This target is a NYN domain-containing protein from Paracoccaceae; NYN domains belong to a family of folds generally associated with cutting RNA. The binder is a small helical protein of 86 residues. Its site on the target has a greasy centre, formed by F18, F30, V61, P63, L64 and W67, next to a loop that carries F58, S59 and S60. Charged residues surround it: K22, K31 and R90 are positive, E56 and E57 negative. A second loop, G25 to I28, lies to one side.

Every structure here is a computed model, and each swap's effect is judged from how a structure predictor rates the interface, not from a laboratory measurement.

Target sequence: MFYKDERIAVFIDGKSLFACSKALGFDIDFKLFRKEFSQRGKLNKLSYFTTLVDSEEFSSVKPLVDWLSYNGYNTVTKPVKEYVDTAGRRKVKGNISVEMTIAVLDMVPFVDHIIIVTGDKDFKPLVEAVQQRGTRVSVVSSIRVQPPMLSDDLRRQADNFIELDELRSVIEKPHHGSNGLHQSGKSTAIPDTSFVRGTA

Binder sequence at the start, the first template: SDDSDDELKEKLYEDAYKYMKKKGINSDEDLEKAMKDPKIRSKLKEFAEQIIMFGGGGLSAKDLEKDNKEAIISVLKKILDYFRRR

Backbone model:
């Protein structure tokens, strides 16, 4: 799957990754995520793509984006607009697929292997275009959730599929369960929770 | 956990708290009333989900999988309590 000392680039559709990890029920440690792919090859690019709602004073996703930018990720954001549907629920219109596609194609000359973290079939033409340029493509998603997050079309097109649940043991946040290692530390009074909302 | 993880947690909690304060949410009763407004509820859900996925301890992404309304309210109440004590 990964060749010794190959040059790689990783492109993350943040909304897809958040939805996938939420459906699988585990929390991603983004330092461990970066470490894992840095060990699989020469990591020339690690990019995280998400949308931000234009009119928001307080973004739920901006803190993660800022943190990622200080922790070894190139971050790409796109402003999008929200609207309220007929049931009064907030909805957003727009995606970051074009921006991600351009970034991937720009990196093709500089890497041997592109890793795309998404299961969305709309990326099938991108995968084909990268392959036609002589670069291998792996996709990261899951088929262990209901409904499956990886489309059949994308799975068939990619050179490799990496099941996100199989990465759990190496990228999951350390769990300090009932034996209380974190609880005994008293480092903060911050509520005990975690999540990523790498999207809009 | 390391220092950068704690910084992310603190920033997530601060931004959720500032949003709640701007919406007049200062108590558990205010929060329960605010959760009846679908627009405010949707935004509060977004904050809580980010915090649950990145916050560690107690609640996890597994809690979001089953019934996230109770987990969302629990996280937001903890944030209100945390900042009231400061």
């Amino acid at each position: 799957m990964f060749y010794k000392d190959e040059r790689i680039a990783v492109f993350i559709d943040g909304k897809s990754l958040f939805a996938c990890s939420k459906a699988l029920g585990f929390d991603i440690d983004f330092k461990l995520f970066r470490k894992e792919f840095s060990q699989r090859g020469k990591l020339n690019k690690l990019s995280y793509f998400t949308t931000l709602v234009d009119s928001e004073e307080f973004s739920s996703v901006k803190p993660l984006v800022d943190w990622l930018s200080y922790n070894g990720y190139n971050t790409v954001t796109k402003p999008v607009k929200e609207y309220v549907d007929t049931a009064g629920r907030r909805k957003v219109k727009g995606n970051i697929s074009v921006e991600m596609t351009i970034a991937v194609l720009d990196m093709v000359p500089f890497v041997d292997h592109i890793i795309i973290v998404t299961g969305d079939k709309d990326f099938k033409p991108l995968v084909e275009a990268v392959q036609q340029r002589g670069t291998r493509v792996s996709v990261v998603s899951s088929i262990r959730v209901q409904p499956p997050m990886l489309s059949d079309d994308l799975r068939r097109q990619a050179d490799n599929f990496i099941e996100l649940d199989e990465l759990r043991s190496v990228i999951e946040k350390p769990h300090h369960g009932s034996n209380g290692l974190h609880q005994s530390g008293k480092s903060t009074a911050i509520p005990d929770t975690s999540f990523v909302r790498g999207t809009a | 956990s390391d220092d950068s993880d704690d910084e992310l947690k603190e920033k997530l909690y601060e931004d959720a708290y500032k949003y709640m304060k701007k919406k007049g949410i200062n108590s558990d009763e205010d929060l329960e009333k605010a959760m009846k407004d679908p627009k405010i509820r949707s935004k509060l859900k977004e904050f809580a989900e980010q915090i649950i996925m990145f916050g560690g301890g107690g609640l996890s992404a597994k809690d979001l999988e089953k019934d996230n309304k109770e987990a969302i309210i629990s996280v937001l109440k903890k944030i209100l309590d945390y900042f009231r004590r400061r």

Problem: In the template, binder Q50 on helix 3 packs on target S60. A mutant carries the swap Q50A, which cuts the side chain down to a methyl group. What happens to predicted binding?

Solution: The predicted effect is neutral, so the template keeps Q50. The model does not settle on a position for A50 against the target. One inference is that Q50 was adding little, since trimming it costs nothing noticeable.

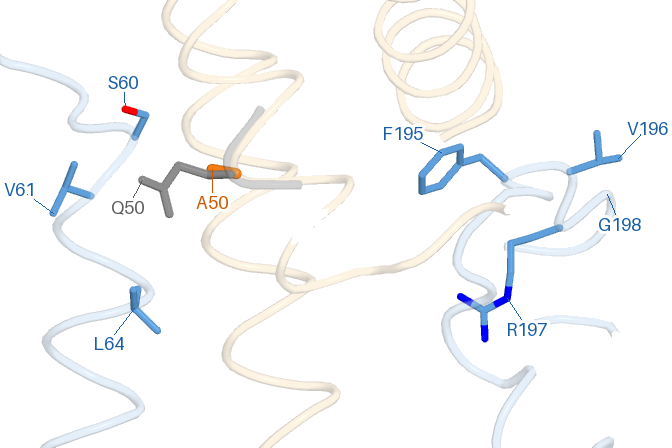
Close-up of the swap Q50A, with the old side chain in gray, the new one in orange and target residues including S60, V61 and L64 in blue. Throughout, dashed lines are the polar contacts of just the one model drawn; the discussion ignores those that don't recur across predictions.

Problem: Take the same position, where Q50 packs on target S60, and make the swap Q50M. Does a long, greasy side chain change the picture?

Solution: This mutant is predicted to bind far better, and it becomes the new template. M50 packs on target F18, V61 and L64 as well as S60, and the pose shifts. The likely reason is that a flexible, nonpolar side chain suits a nonpolar patch better than a polar amide does.

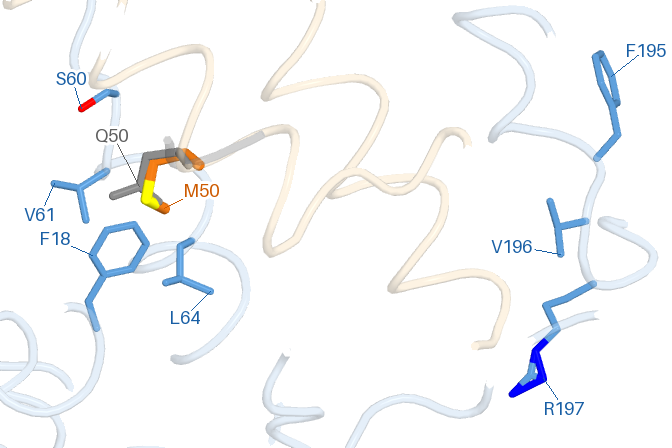
Close-up of the swap Q50M beside target residues F18, S60, V61 and L64.

Problem: One turn further along helix 3, binder M53 packs on target F18, S21 and K22. The next mutant has M53F. Is an aromatic ring a fair exchange for methionine here?

Solution: By the model, the mutant is much less likely to bind, so M53 stays. F53 packs on target F18, I28 and F30, and its backbone hydrogen-bonds to K173, but S21 and K22 are no longer contacted. The pose moves, and M50 loses its packing on V61. Perhaps the bulkier, stiffer ring fits only by disturbing its neighbours.

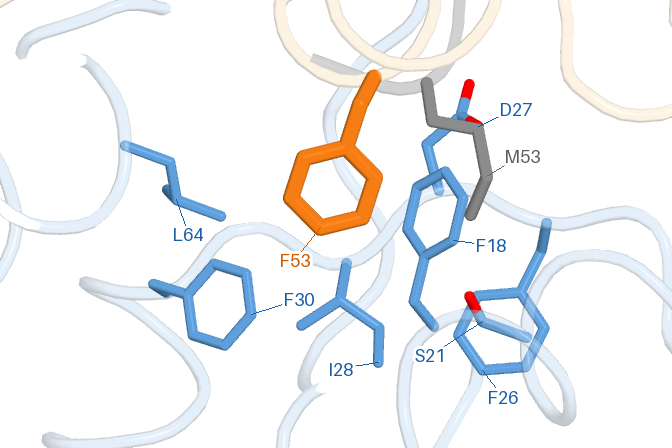
Close-up of the swap M53F with target residues F18, S21, I28, F30 and L64 among those drawn.

Problem: Binder S60, not to be confused with the target's own S60, sits in a loop just before helix 4 and makes only slight contact with target D27. What does the swap S60P do?

Solution: The modelled interaction gets weaker, and the template is unchanged. P60 grazes target G25, while the adjacent A61 loses its packing on G25 and F26 and its backbone hydrogen bond to D27. F54 gains contact with K173, which does not make up the difference. Proline's rigid backbone may be what upsets this loop.

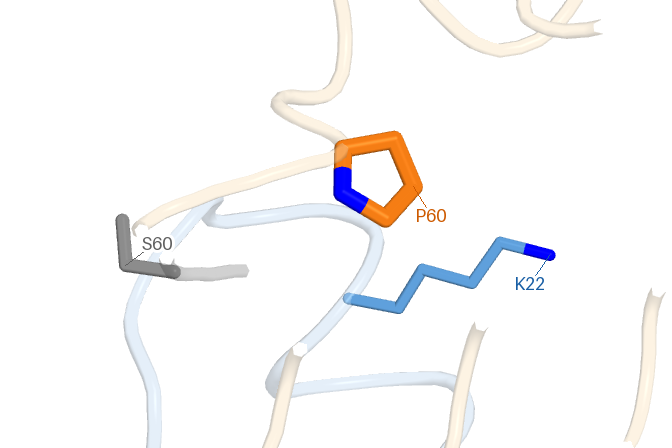
Close-up of the swap S60P, with the old binder laid onto the new pose and target K22 drawn.

Problem: Back to position 50, where the template's M50 packs on target F18, S60, V61 and L64. The swap is M50N. Can a short polar side chain hold this spot?

Solution: The predicted effect is strongly negative, and M50 is kept. N50 hydrogen-bonds to target S60, both to its side chain and to its backbone, yet it contacts none of the three greasy residues. K39 also loses its packing on R90. It seems that hydrogen bonds to one serine do not repay the lost nonpolar contact.

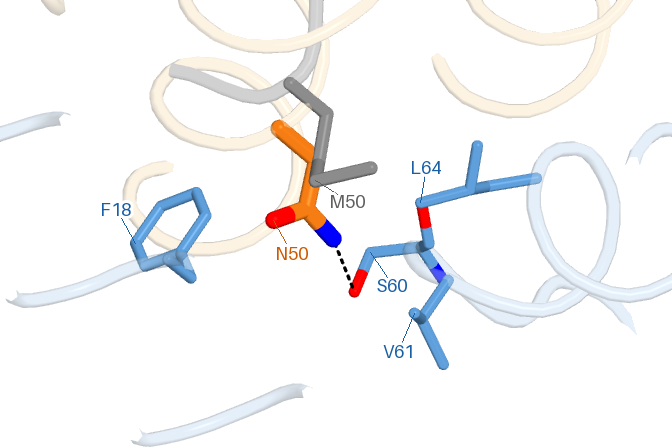
Close-up of the swap M50N with target residues F18, S60, V61 and L64.

Problem: Binder G55 lies on helix 3 and has only a glancing contact with target K173. The mutant carries G55Y, putting a large ring where there was no side chain. Is there room for it?

Solution: The mutant is predicted to bind far worse, so glycine remains in the template. The model cannot place Y55 with confidence, so the contacts do not explain the drop. Sheer size is a plausible cause, but only a guess.

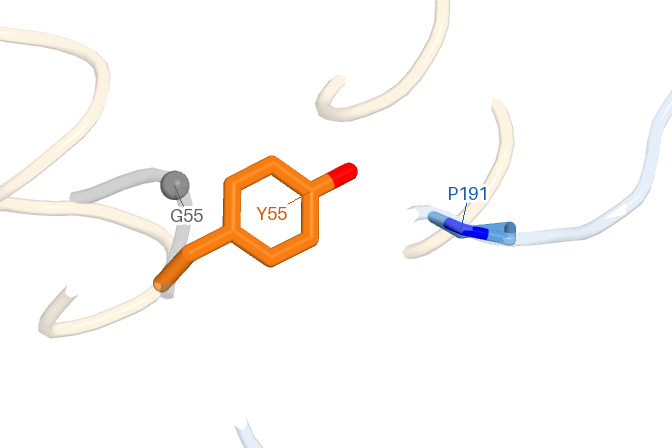
Close-up of the swap G55Y with target P191.

Problem: Binder Y13, on helix 1, has no steady contact with the target in the template. The swap is Y13S. Does losing the ring matter?

Solution: By the model, this mutant is less likely to bind, and Y13 stays. S13 only brushes target F195. The pose shifts: M50 loses V61 and the backbone of F54 loses its hydrogen bond to K173, although D15 now packs on F58. Those distant losses fit the result, but nothing at position 13 itself accounts for it.

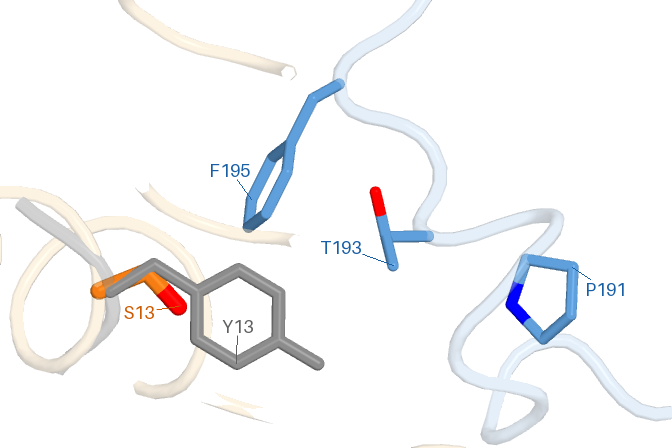
Close-up of the swap Y13S with target residues P191, T193 and F195.

Problem: Binder K39 on helix 3 packs on target V84 and R90. The mutant makes the swap K39R, one positive side chain for another. Does it register?

Solution: Predicted binding is essentially unchanged, and the template keeps K39. R39 packs on the same two target residues. With charge and contacts both preserved, a flat result is unsurprising.

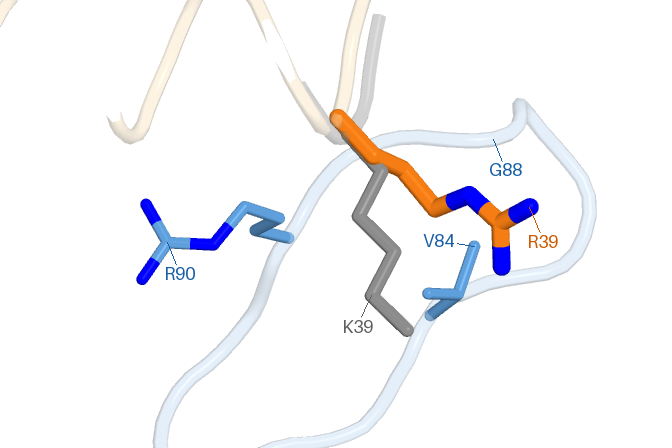
Close-up of the swap K39R with target residues V84, G88 and R90.

Problem: Near the binder's start, D2 forms a salt bridge with target K31. The swap D2N keeps the size but removes the charge. How much does the charge count?

Solution: The modelled interaction weakens, so D2 is retained. N2 barely reaches K31, and the pose shifts. The likely reason is that a neutral side chain gives up the attraction to a positive lysine.

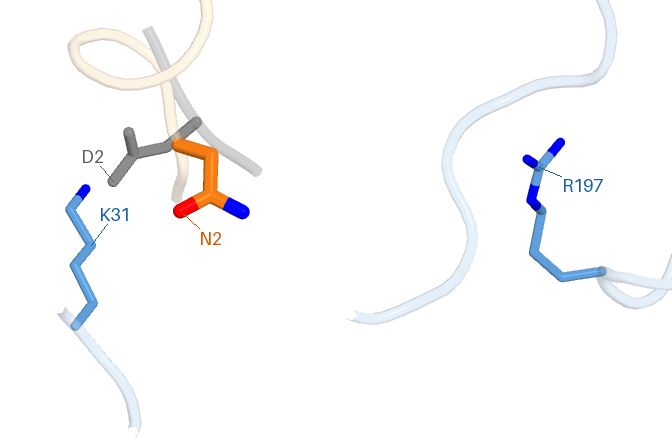
Close-up of the swap D2N with target residues K31 and R197.

Problem: Binder F47, on helix 3, packs on target F58, S59 and S60. The mutant has F47Y, which adds just one hydroxyl group. Is the ring enough by itself?

Solution: The mutant is predicted to bind far worse, and the template holds on to F47. Y47 still packs on S60 but no longer on F58 or S59. Elsewhere L8 loses P63 and K39 loses R90, while D15 gains P63 and K22 gains F58. The added polar group probably sits poorly in a spot that suited a purely nonpolar ring.

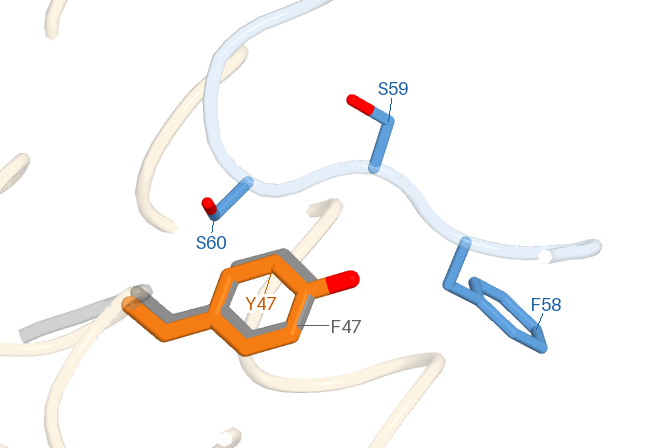
Close-up of the swap F47Y with target residues F58, S59 and S60.

Problem: Y19, on the binder's helix 1, packs on target F58. In this mutant the swap is Y19E, aromatic to acidic. What does the model make of it?

Solution: No real change is predicted, and Y19 stays in the template. E19 still packs on F58, though E46 loses its hydrogen bond to target S60. The kept contact suggests that this position does not depend on an aromatic ring.

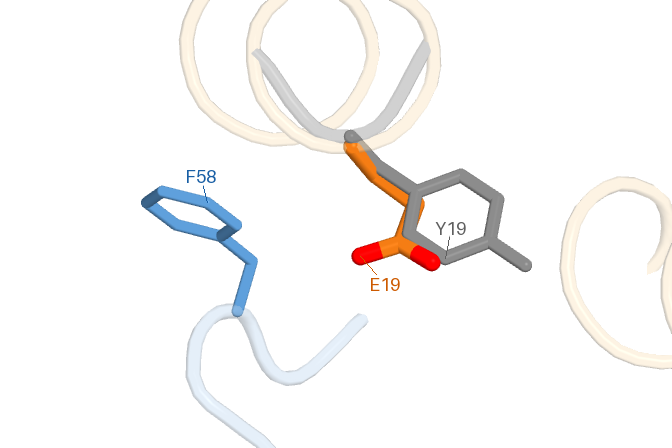
Close-up of the swap Y19E with target F58.

Problem: On helix 4, binder E65 barely meets target A23. The swap E65Q trades a charged side chain for a neutral one of similar size. Does that help or hurt?

Solution: It is predicted to bind better and becomes the new template. Q65's side chain hydrogen-bonds to the backbone of A23 and packs on G25, and K62 now packs on G25 too. E49 loses its packing on K22. A neutral amide may simply suit this stretch of backbone better than a negative charge.

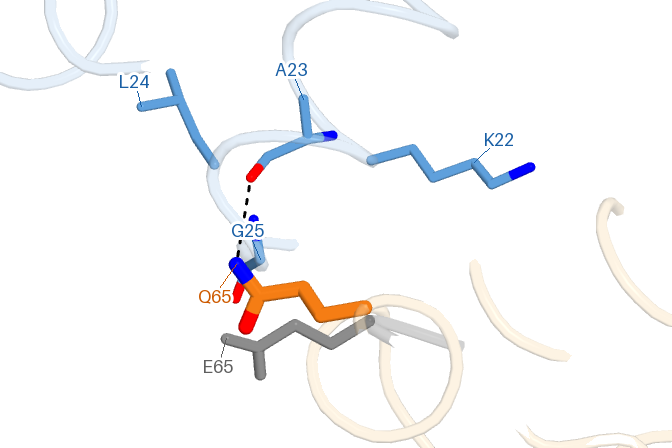
Close-up of the swap E65Q with target residues K22, A23, L24 and G25.

Problem: Binder D15, on helix 1, lightly touches target F58, S59 and P63. The mutant carries D15N, again removing a negative charge at nearly constant size. What follows?

Solution: The predicted effect is positive, and this mutant takes over as the template. The side chain of N15 hydrogen-bonds to the backbone of target S59, and K22 gains packing on F58. In exchange, P38 loses G88 and K43 loses a hydrogen bond to the backbone of F58. The new bond offers a reasonable, unproven explanation.

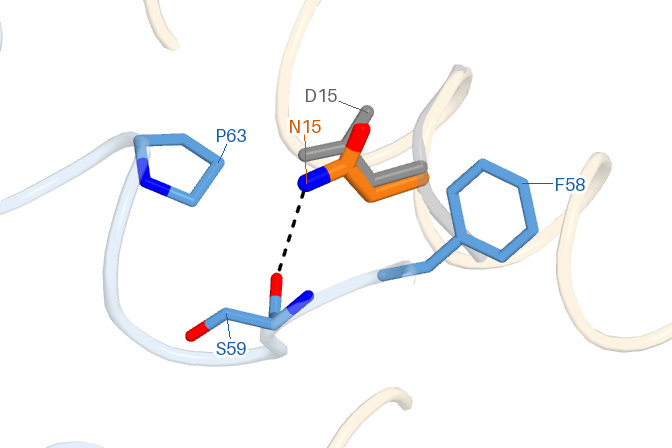
Close-up of the swap D15N with target residues F58, S59 and P63.

Problem: Binder F54, on helix 3, packs on target F18, F30 and L64, and its backbone hydrogen-bonds to K173. Can histidine stand in, as F54H?

Solution: The model sees about equal binding, so F54 stays. H54 keeps F30 and L64 but loses F18 and the K173 bond. The pose shifts: D5 trades its salt bridge with K31 for one with K173, L8 and K11 leave P63, N15 packs on P63, and K43 hydrogen-bonds to the backbone of F58. Histidine's ring is also aromatic, which may be why part of the packing survives.

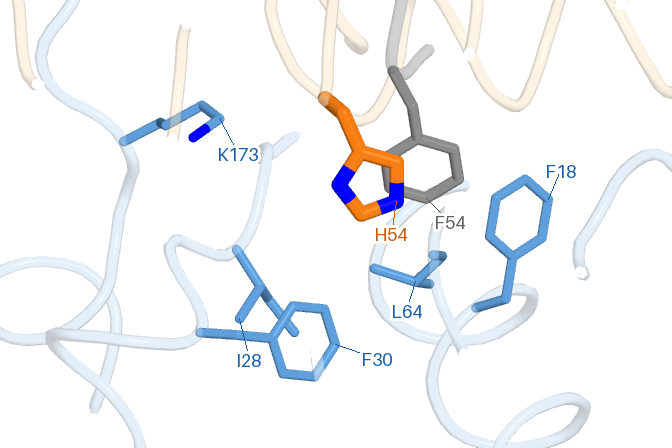
Close-up of the swap F54H with target residues F18, I28, F30, L64 and K173.

Problem: Return to D2 and its salt bridge with target K31. This swap is D2E, which keeps the negative charge on a longer side chain. Does the length matter?

Solution: Predicted binding holds level, and the template keeps D2. E2 barely touches K31 in the model, and S4 loses its hydrogen bond to the same lysine. Since neutral asparagine did worse here, negative charge near K31 may count for more than a precise contact.

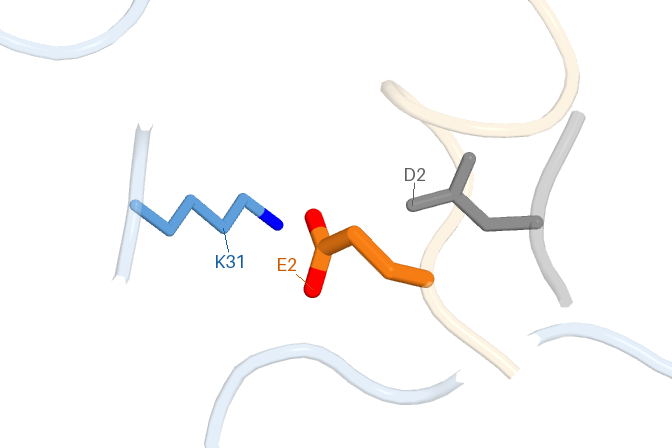
Close-up of the swap D2E with target K31.

Problem: Binder S42, on helix 3, hydrogen-bonds to target R90. The mutant has S42E, placing a negative charge near a positive residue. Is that a gain?

Solution: The outcome is a draw by the model, and S42 remains. E42 only grazes R90, and D2 loses its salt bridge with K31. Any benefit from opposite charges may be offset by the lost hydrogen bond.

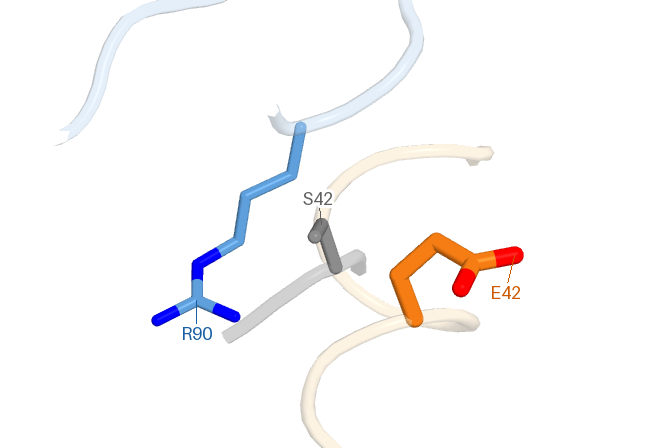
Close-up of the swap S42E with target R90.

Problem: Binder L8, on helix 1, packs on target P63, L64 and W67. The swap L8I keeps the same atoms but branches them differently. Can the interface tell?

Solution: The mutant is predicted to bind worse, and L8 is kept. I8 packs on the same three residues, so its own contacts do not explain the drop. The pose shifts, however: S4 loses its backbone hydrogen bond to W67, D5 its salt bridge with K31, and K22 its packing on F58. L12, P38 and K43 pick up contacts with S60, G88 and the backbone of F58. Side-chain shape may matter here.

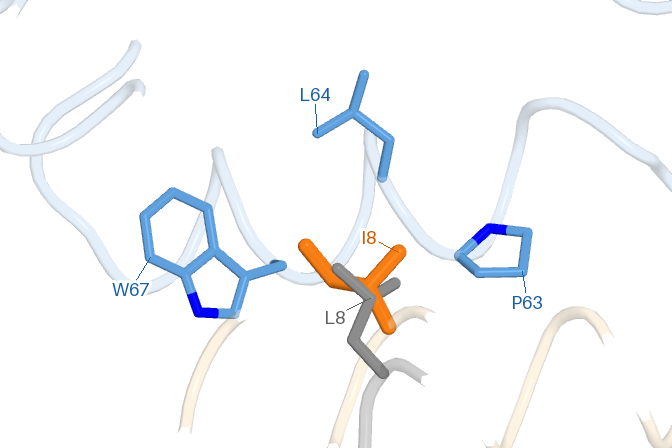
Close-up of the swap L8I, with the old binder laid onto the new pose and target residues P63, L64 and W67 drawn.

The overall best design is therefore the template carrying Q50M, E65Q and D15N, and it is predicted to bind far better than the starting binder.

Final binder sequence: SDDSDDELKEKLYENAYKYMKKKGINSDEDLEKAMKDPKIRSKLKEFAEMIIMFGGGGLSAKDLQKDNKEAIISVLKKILDYFRRR

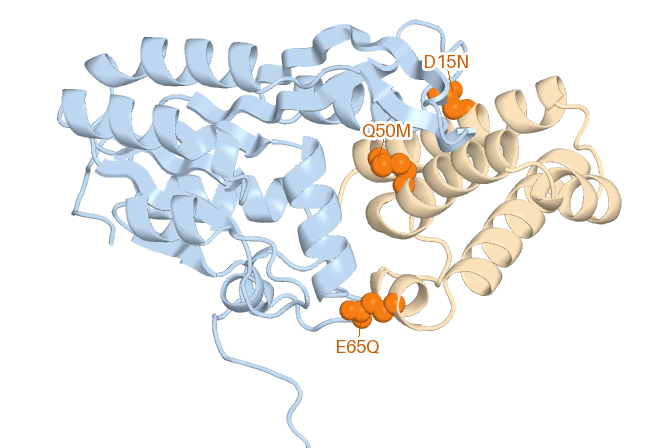
The whole final complex, with the target in pale blue, the binder in pale orange and the side chains that differ from the start as orange spheres.

What does this target want from a binder? The predictions favor a nonpolar core on helix 3. Position 50 should be long, flexible and greasy to cover F18, V61 and L64; glutamine, alanine and asparagine all fall short of methionine there. Position 47 wants phenylalanine without a hydroxyl, against F58 and the serines, and position 53 prefers methionine to a bulkier ring. Position 54 accepts phenylalanine or histidine, and on helix 1, position 8 favors leucine over isoleucine.

Around that core, the predictions favor a negative charge at position 2 near K31, and neutral amides at positions 15 and 65, where the modelled side chains reach the backbones of S59 and A23. Positions 19, 39 and 42 tolerate the swaps tried. The salt bridges from K22 to E57, K43 to E56 and E46 to R90 look sensible by charge but were never tested by swaps.

What to avoid, by the same predictions, is a short polar side chain at position 50, tyrosine at 47 or 55, and proline at 60. Y13 also seems worth keeping, though the model gives no clear reason why.